# Fitting a nanobody to the aromatic face of a cold-shock protein

Exposed aromatic rings surrounded by charges pose an awkward chemical problem. A binder has to cover the rings with something nonpolar without stranding the charged groups beside them, which give up water at a cost. The site on this cold-shock protein from Alphaproteobacteria was of that kind, and the binder was a nanobody. All structures and binding effects here were predicted by computation, and none should be taken as an experimental result.

Target sequence: MALGTVKWFSTTKGYGFIRPDEGARDIFVHITALRRSGLAGLVEGERVEFELTQDSEGKASATSLRLLASAPQDKGAPDPSGD

Starting nanobody: QVQLQESGGGLVAAGGSLRLSCAASGNLRGSLLNGWYRQAPGKERELVASIPFTGDIFYADSVKGRFTISRDNAKNTVYLAMASLKPEDTAVYYCAAVIDINFDSGSSTVKVTEYWGQGTQVTVSS

Predicted structure:
């Protein structure tokens, strides 16, 4: 099992990414992995435990997701839309 | 660098079937998933079905049991078999490929690009 922080997830696109605590590359997560884990979505900044699955070409994805206690949210980011 | 071409749309009576194809060309290394989306007039584009390279297939509830997505990796082609079509399935259908374009670059950073076809019209008459 690995630990990471949700980078982003879009239910309308059906995928997103997790930034792992260890390792260099962000990890792909598909909406079906959320559904099999009993999750409706993921929110940027959430802490997650997950299993890393790779195919023969080294393409990795996250499965068996479990939310941990909420991480403190970010500083400041939100509104900037200064539109 | 990646091009997607949909085909197989058209006019079909309610209850009928169509099979959409999406042929991909270009550098497909780093592919993460293929998907079919649709957009009816006046509505936002919605995810219909998604097939990742690692993991399970997703179907929207409105099409589950009627539509089947598949991929032929030898032909670089993704299909959407549509059965029991209803007038509410009328839309332009777009295929998409989601690709990490840094997969072979030696970079540790994932850089995701979404490629889209130009769309194929499906019209289901009542």
């Amino acid at each position: 099992m690995a630990l990471g922080t949700v980078k982003w997830f879009s239910t309308t696109k059906g995928y997103g990414f997790i930034r792992p605590d260890e390792g260099a590359r962000d990890i792909f997560v598909h909406i079906t992995a959320l559904r099999r884990s009993g999750l409706a979505g993921l929110v940027e900044g959430e802490r997650v435990e997950f299993e890393l699955t790779q195919d023969s070409e080294g393409k990795a994805s996250a499965t068996s997701l479990r939310l941990l206690a909420s991480a403190p949210q970010d500083k400041g980011a939100p509104d900037p839309s200064g539109d | 660098q990646v091009q997607l071409q949909e085909s197989g749309g058209g006019l079909v009576a309610a209850g009928g079937s169509l099979r959409l194809s999406c042929a991909a060309s270009g550098n497909l290394r780093g592919s993460l998933l293929n998907g079919w989306y649709r957009q009816a007039p006046g509505k936002e584009r919605e995810l219909v079905a998604s097939i990742p390279f690692t993991g399970d297939i997703f179907y929207a509830d409105s099409v589950k049991g009627r539509f089947t997505i598949s991929r032929d990796n030898a032909k670089n082609t993704v299909y959407l078999a549509m059965a029991s079509l209803k007038p509410e399935d009328t839309a332009v259908y777009y295929c998409a490929a989601v690709i990490d374009i840094n997969f072979d670059s030696g970079s540790s950073t994932v850089k995701v690009t979404e490629y889209w076809g130009q769309g194929t019209q499906v019209t289901v008459s009542s």

Residues are numbered sequentially along each chain, without an antibody numbering scheme. Every mutation was in the nanobody, and each mutant was compared with the parent, meaning the best design up to that point.

## The CDR3 edge and the aromatic face

Changing asparagine 102 to aspartate, serine 107 to glycine and serine 108 to aspartate reduced predicted binding. Ser108 had rested against the target's Ala24, whereas Asp108 formed a salt bridge with target Arg19 but also lay near the like charge of Asp26. Gly107 exchanged a backbone hydrogen bond to target Arg25 for one to Asp26, and Asp102 made no lasting contact. The whole pose shifted, so no single cause could be assigned.

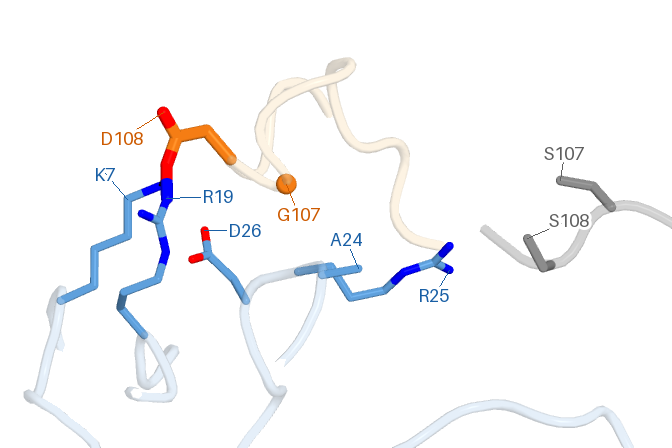
Serine 108 to aspartate and serine 107 to glycine near target Arg19 and Asp26, with the old binder overlaid on the new pose (old side chains gray, new orange, target blue). In every panel, a dashed line is a polar contact in that particular model; the text follows the consensus of the predictions, so the two can differ.

Leucine 32 to tyrosine, together with asparagine 34 to threonine, gave a better predicted binder, which became the parent. In CDR1, Leu32 had covered the target's Phe17 and Phe28. Tyr32 did the same and also reached Lys59, whose long hydrocarbon stem can lie against a ring. Position 34 had no stable contact in either form. The binder's Gly30 and Phe53 also picked up target Glu57, and the credit could not be divided between the mutations.

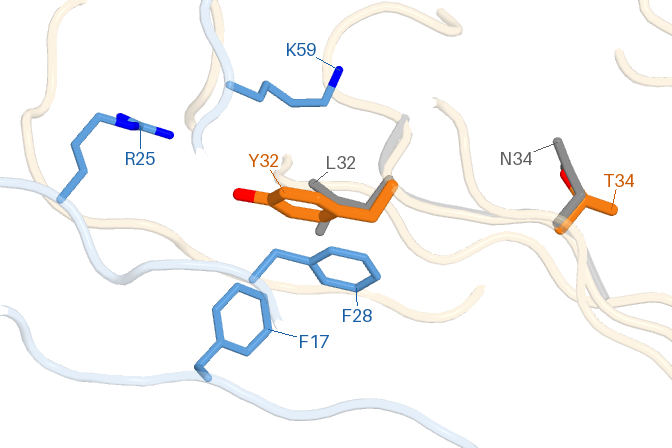
Leucine 32 to tyrosine and asparagine 34 to threonine, with target Phe17, Phe28 and Lys59.

With serine 31 to leucine, predicted binding was essentially unchanged. This CDR1 position lost a backbone hydrogen bond to target Lys59, and the leucine only grazed that residue. New packing of the binder's Phe53 against target Phe28 and Lys59 may have compensated. The parent was kept.

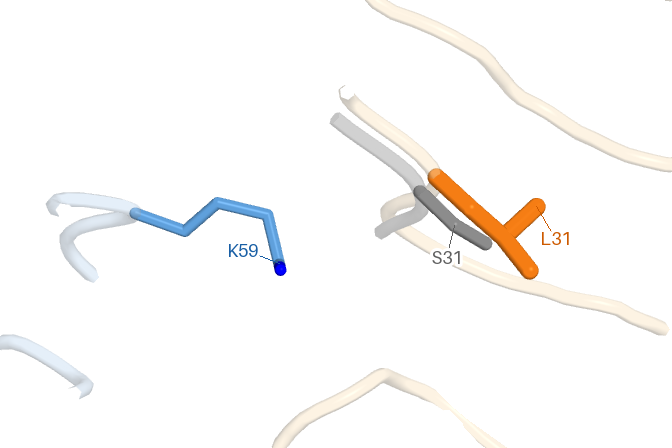
Serine 31 to leucine beside target Lys59.

## CDR2 around His30 and Asp55

The mutant combining leucine 28 to threonine, proline 52 to tyrosine and glutamate 114 to arginine was predicted to bind far more weakly. In CDR3, Glu114 had made a salt bridge to the target's Lys13 and a hydrogen bond to Tyr15, and arginine kept neither. Tyr52 touched target Phe28 and hydrogen-bonded to His30, but the binder's Ser50 lost its own bond to that histidine. Position 28 of the binder stayed off the interface. Charge reversal beside a lysine and crowding at His30 were both plausible causes.

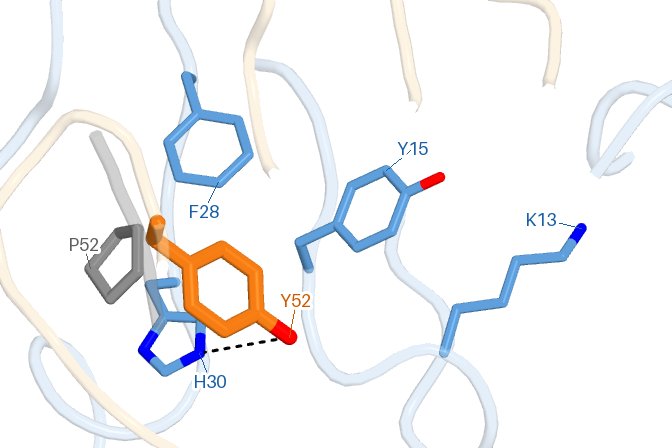
Proline 52 to tyrosine, with target Phe28 and His30.

Threonine 54 to lysine left computed binding about level. The threonine had only brushed target Asp55, and the lysine donated a hydrogen bond to the backbone of Gln54. Such an exposed bond competes with water, which may explain why it bought nothing.

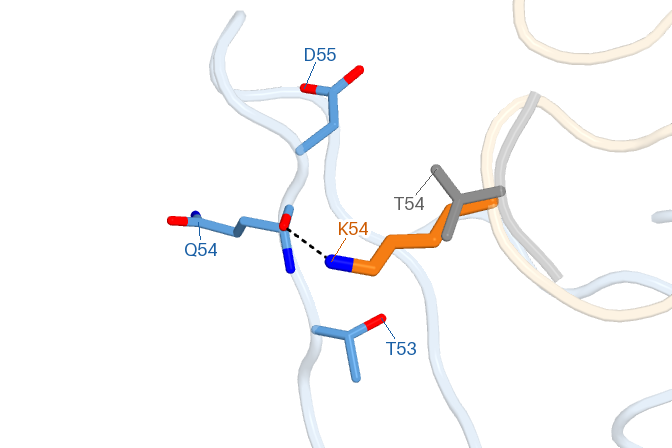
Threonine 54 to lysine near target Gln54 and Asp55.

Threonine 54 to arginine likewise made no real difference to predicted binding. Arginine found the same backbone of target Gln54, and neither basic residue formed a salt bridge with Asp55 next door. Thr54 stayed.

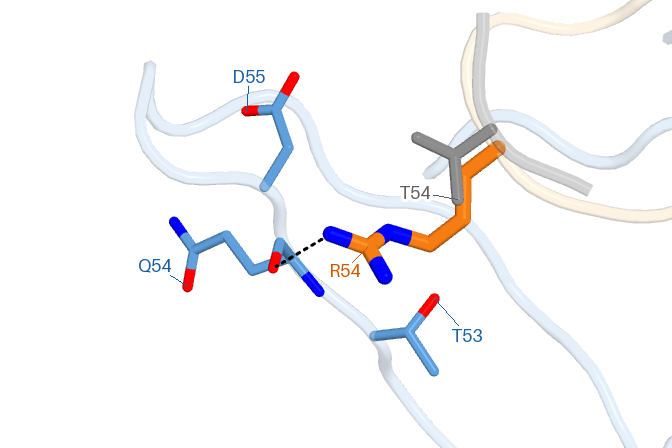
Threonine 54 to arginine near target Gln54 and Asp55.

Proline 52 to alanine was predicted to stabilize the complex and was carried forward. Proline had contacted target His30, while alanine sat against both His30 and Phe28. The binder's Phe53 settled onto target Phe28 and Lys59, and its Arg29 paired with Glu57, although both position 54 mutants had shown those shifts without benefit. A small residue without proline's backbone constraint probably let CDR2 seat better on the rings.

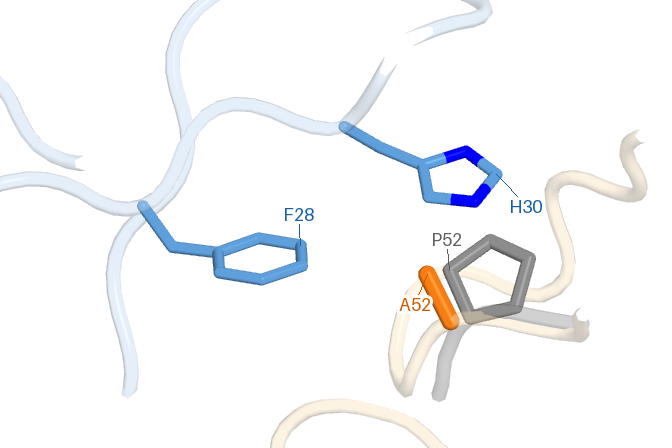
Proline 52 to alanine against target Phe28 and His30.

## CDR1 over the phenylalanines, CDR2 at the helix

Tyrosine 32 to leucine with threonine 34 to methionine left predicted binding unchanged. Leucine still covered target Phe17 and Phe28 but gave up Lys59, to which the binder's Ser31 regained its backbone hydrogen bond. Met34 found no partner. In this setting the tyrosine seemed dispensable, a reason not to credit it alone for the earlier gain.

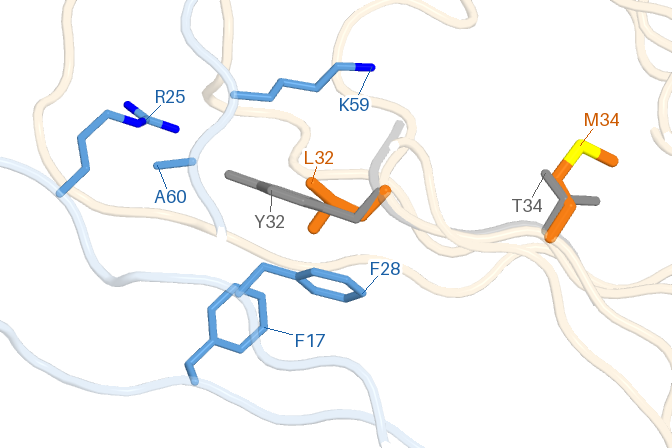
Tyrosine 32 to leucine and threonine 34 to methionine, with target Phe17, Phe28 and Lys59.

Computed binding also held steady for arginine 29 to serine, tyrosine 32 to leucine and lysine 111 to glutamate. The salt bridge from position 29 to target Glu57 gave way to a backbone hydrogen bond with Lys59, perhaps an even trade. Leu32 again covered the phenylalanines, and position 111 in CDR3 made no persistent contact with either charge. None of these mutations was kept.

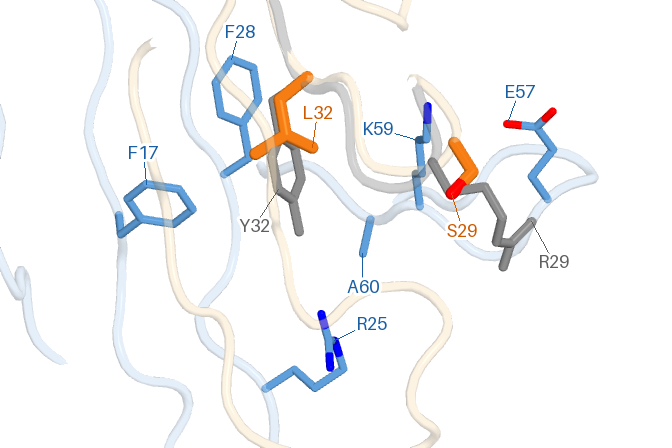
Tyrosine 32 to leucine and arginine 29 to serine, with target Phe17, Phe28, Glu57 and Lys59.

Phenylalanine 58 to proline was predicted to destabilize the complex severely. The ring had lain against Ile31 and Arg35 in the target's helix, and proline reached only His30. Distant contacts went too, including that of the binder's Leu33 with target Tyr15. Proline removes both a broad nonpolar surface and a backbone hydrogen-bond donor, so lost packing and a distorted CDR2 may both have contributed.

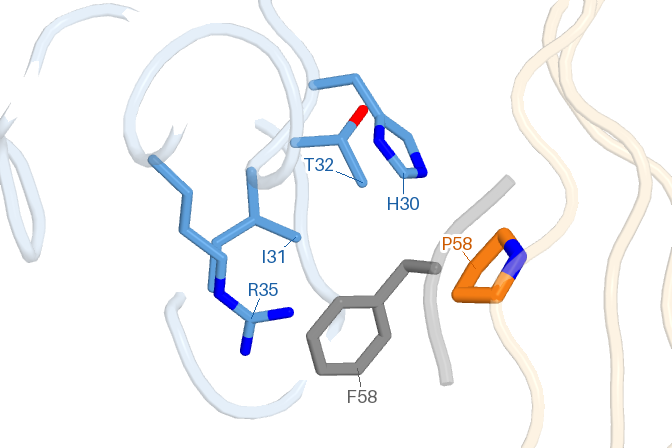
Phenylalanine 58 to proline, with target His30, Ile31 and Arg35.

## The loops facing Glu57, Lys59 and Arg25

Serine 31 to leucine, phenylalanine 103 to isoleucine and lysine 111 to glutamate together improved predicted binding, and this mutant became the parent. Phe103 had contacted target Glu57 and Lys59, whereas the smaller isoleucine touched only Glu57. The binder's Arg29 and Gly30 closed in on that glutamate, adding packing and a backbone hydrogen bond. Leu31 merely skimmed target Lys59, and Glu111 had no steady partner. Both had appeared in neutral mutants, which made Ile103 a candidate for the gain, though it was never tested alone.

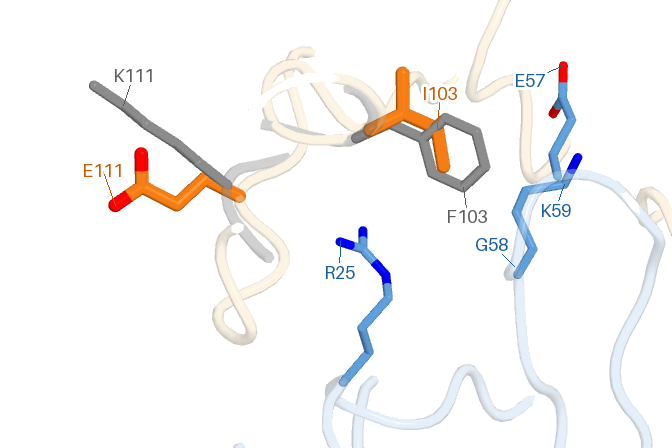
Phenylalanine 103 to isoleucine and lysine 111 to glutamate, with target Arg25, Glu57 and Lys59.

Tyrosine 32 to leucine, serine 108 to tyrosine and threonine 109 to aspartate made neither a better nor a poorer predicted binder. Leu32 retained the tyrosine's contacts, and Tyr108 spread beyond target Ala24 to Gly23 and Arg25. Where threonine had hardly engaged, Asp109 formed salt bridges with target Lys7 and Arg19 but came close to Asp26. Repulsion and the cost of shedding water may have cancelled the attraction.

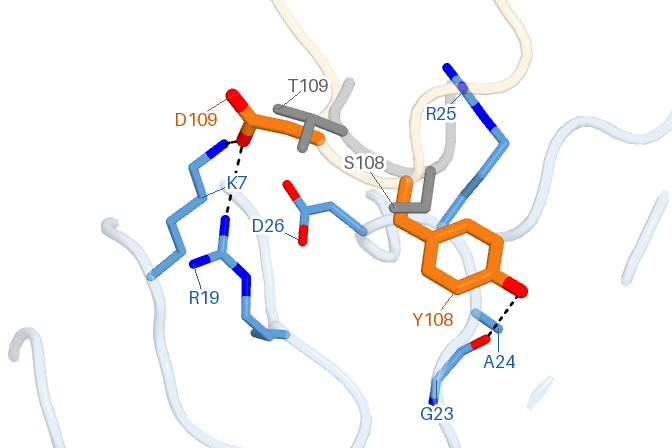
Serine 108 to tyrosine and threonine 109 to aspartate, with target Lys7, Arg19, Ala24 and Asp26.

Computed binding went down with tyrosine 32 to glutamate, isoleucine 57 to serine and isoleucine 103 to arginine. Glu32 paired with target Lys59, but at the price of placing a charge against Phe17 and Phe28. Arg103 left target Glu57 for Lys59 and approached the positive Arg25, while CDR1 lost its hold on Glu57. Position 57 of the binder remained marginal. Either new charge could have been responsible.

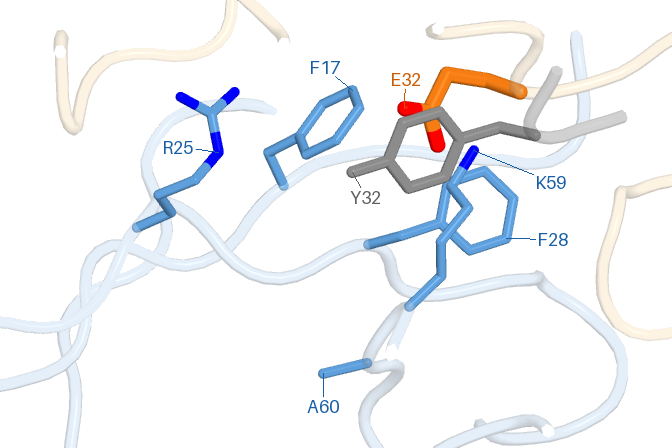
Tyrosine 32 to glutamate, with target Phe17, Phe28 and Lys59.

Arginine 29 to glutamate, tyrosine 32 to leucine and aspartate 100 to glutamate yielded a poorer predicted binder. Glu100 preserved the salt bridge to target Arg25, and Leu32 stayed on the phenylalanines while releasing Lys59. Glu29, however, lost contact with target Glu57, as did the backbone of Gly30. Serine had been tolerated at position 29 in an earlier combination, so the trouble may have been an acid facing an acid, with no replacement bond.

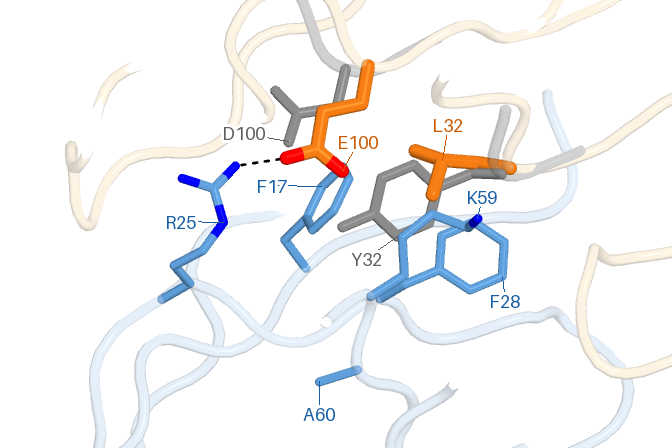
Tyrosine 32 to leucine and aspartate 100 to glutamate, with target Phe17, Arg25 and Phe28.

Pairing tyrosine 32 to leucine with isoleucine 103 to tyrosine reduced predicted binding. Leu32 again kept the phenylalanines and dropped target Lys59. Tyr103 lay against that lysine and hydrogen-bonded to the backbone of Glu57, but the binder's Arg29 and Gly30 let go of the glutamate. Since Leu32 had featured in several neutral mutants, the likelier explanation was that the larger residue at 103 displaced CDR1.

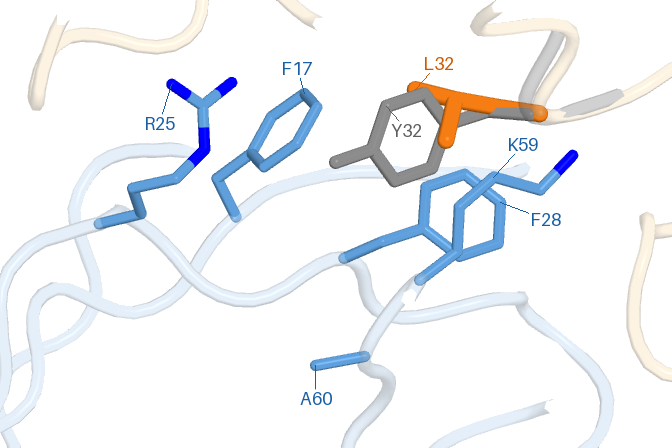
Tyrosine 32 to leucine, with target Phe17, Phe28 and Lys59.

## The rim from Lys7 to the helix

Valine 110 to threonine had no appreciable effect on predicted binding. These side chains have nearly the same shape, and threonine preserved both the packing on target Phe17 and Asp26 and the backbone hydrogen bonds to Lys7 and Asp26. This CDR3 position apparently tolerated a hydroxyl, but valine was retained.

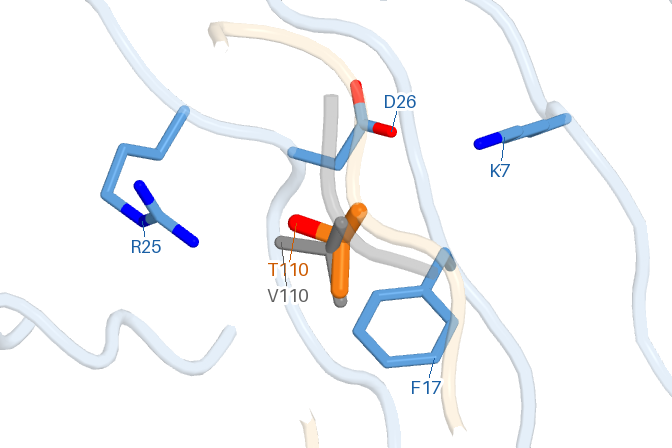
Valine 110 to threonine, with target Lys7, Phe17 and Asp26.

On its own, aspartate 100 to glutamate left computed binding where it was. Either acid reached target Arg25, whose flexible side chain could presumably accommodate the extra length. That pointed further toward Glu29 as the problem in the earlier triple mutant.

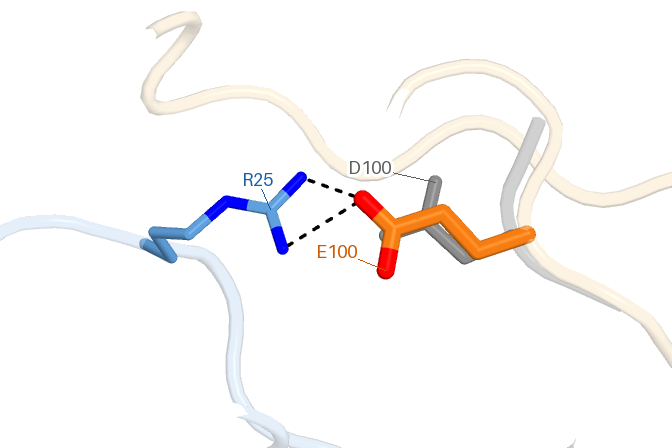
Aspartate 100 to glutamate beside target Arg25.

The phenylalanine 58 to tyrosine mutant was predicted to bind about as tightly as the parent. Its ring stayed on target Ile31 and Arg35, though no longer on Thr32, and the hydroxyl added no bond. Set beside the proline result, this suggested that either aromatic ring could do the job.

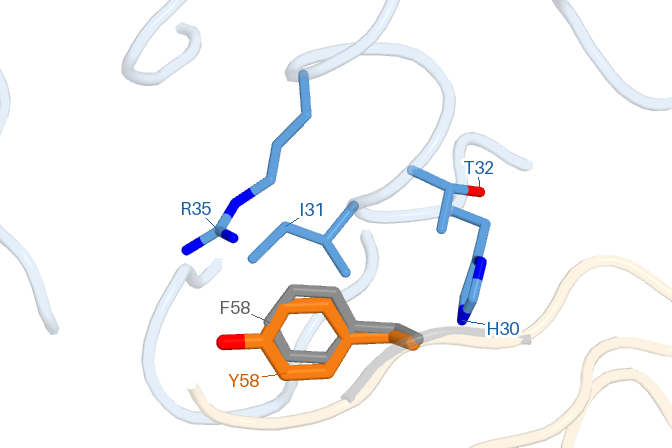
Phenylalanine 58 to tyrosine, with target Ile31, Thr32 and Arg35.

After aspartate 56 to serine, predicted binding was unchanged. A salt bridge from CDR2 to target Arg36 disappeared, leaving only glancing contacts with His30, Thr32 and Arg36. The ion pair was probably worth little more than the water it displaced. The parent stood.

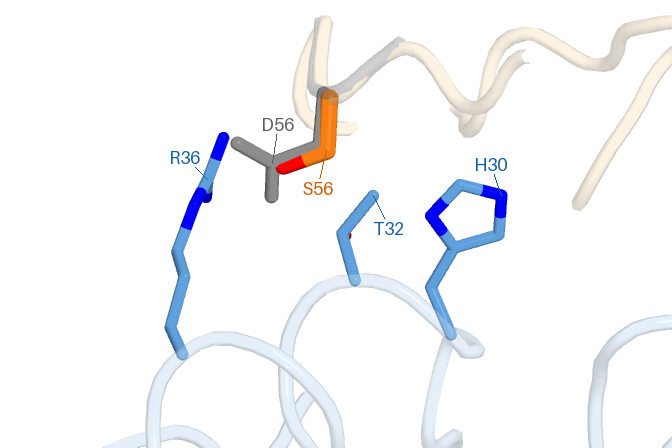
Aspartate 56 to serine, with target His30, Thr32 and Arg36.

## The interface as a whole

The best design carried serine 31 to leucine, leucine 32 to tyrosine, asparagine 34 to threonine, proline 52 to alanine, phenylalanine 103 to isoleucine and lysine 111 to glutamate. It was a far better predicted binder than the starting nanobody, with a confidently modelled interface.

Final nanobody: QVQLQESGGGLVAAGGSLRLSCAASGNLRGLYLTGWYRQAPGKERELVASIAFTGDIFYADSVKGRFTISRDNAKNTVYLAMASLKPEDTAVYYCAAVIDINIDSGSSTVEVTEYWGQGTQVTVSS

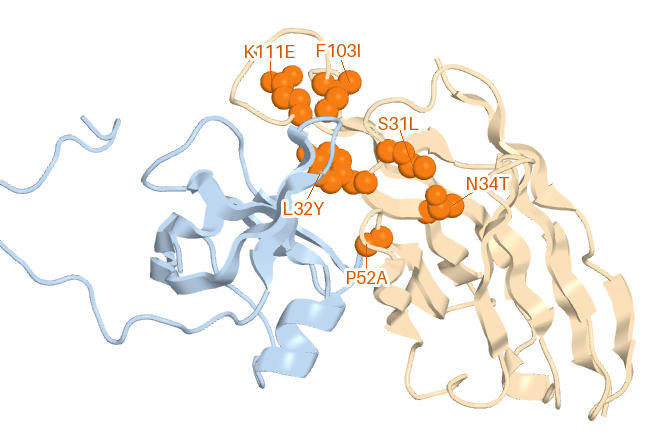
The final complex, with the target pale blue, the binder pale orange and the side chains that differ from the start as orange spheres.

The predictions favored nonpolar cover for the target's Tyr15, Phe17 and Phe28, supplied by tyrosine or leucine at binder position 32 along with Leu33, Phe53, Val98, Val110 and Val112. They also favored a small residue at 52 against target Phe28 and His30, and an aromatic ring at 58 against the helix.

Around that core, the best model placed an acid at binder position 100 opposite target Arg25, and Glu114 opposite Lys13 and Tyr15. The binder's Arg29 and Gly30 held target Glu57, with a compact isoleucine at 103 alongside. Extra polar contacts at 54, 108 and 109 brought no predicted gain, and the salt bridge at 56 was expendable.

The clearest thing to avoid was proline at 58. On the weaker evidence of combined mutations, the predictions also disfavored charge reversal at 29 or 114, a charge at 32 over the phenylalanines, and bulky side chains at 52 or 103.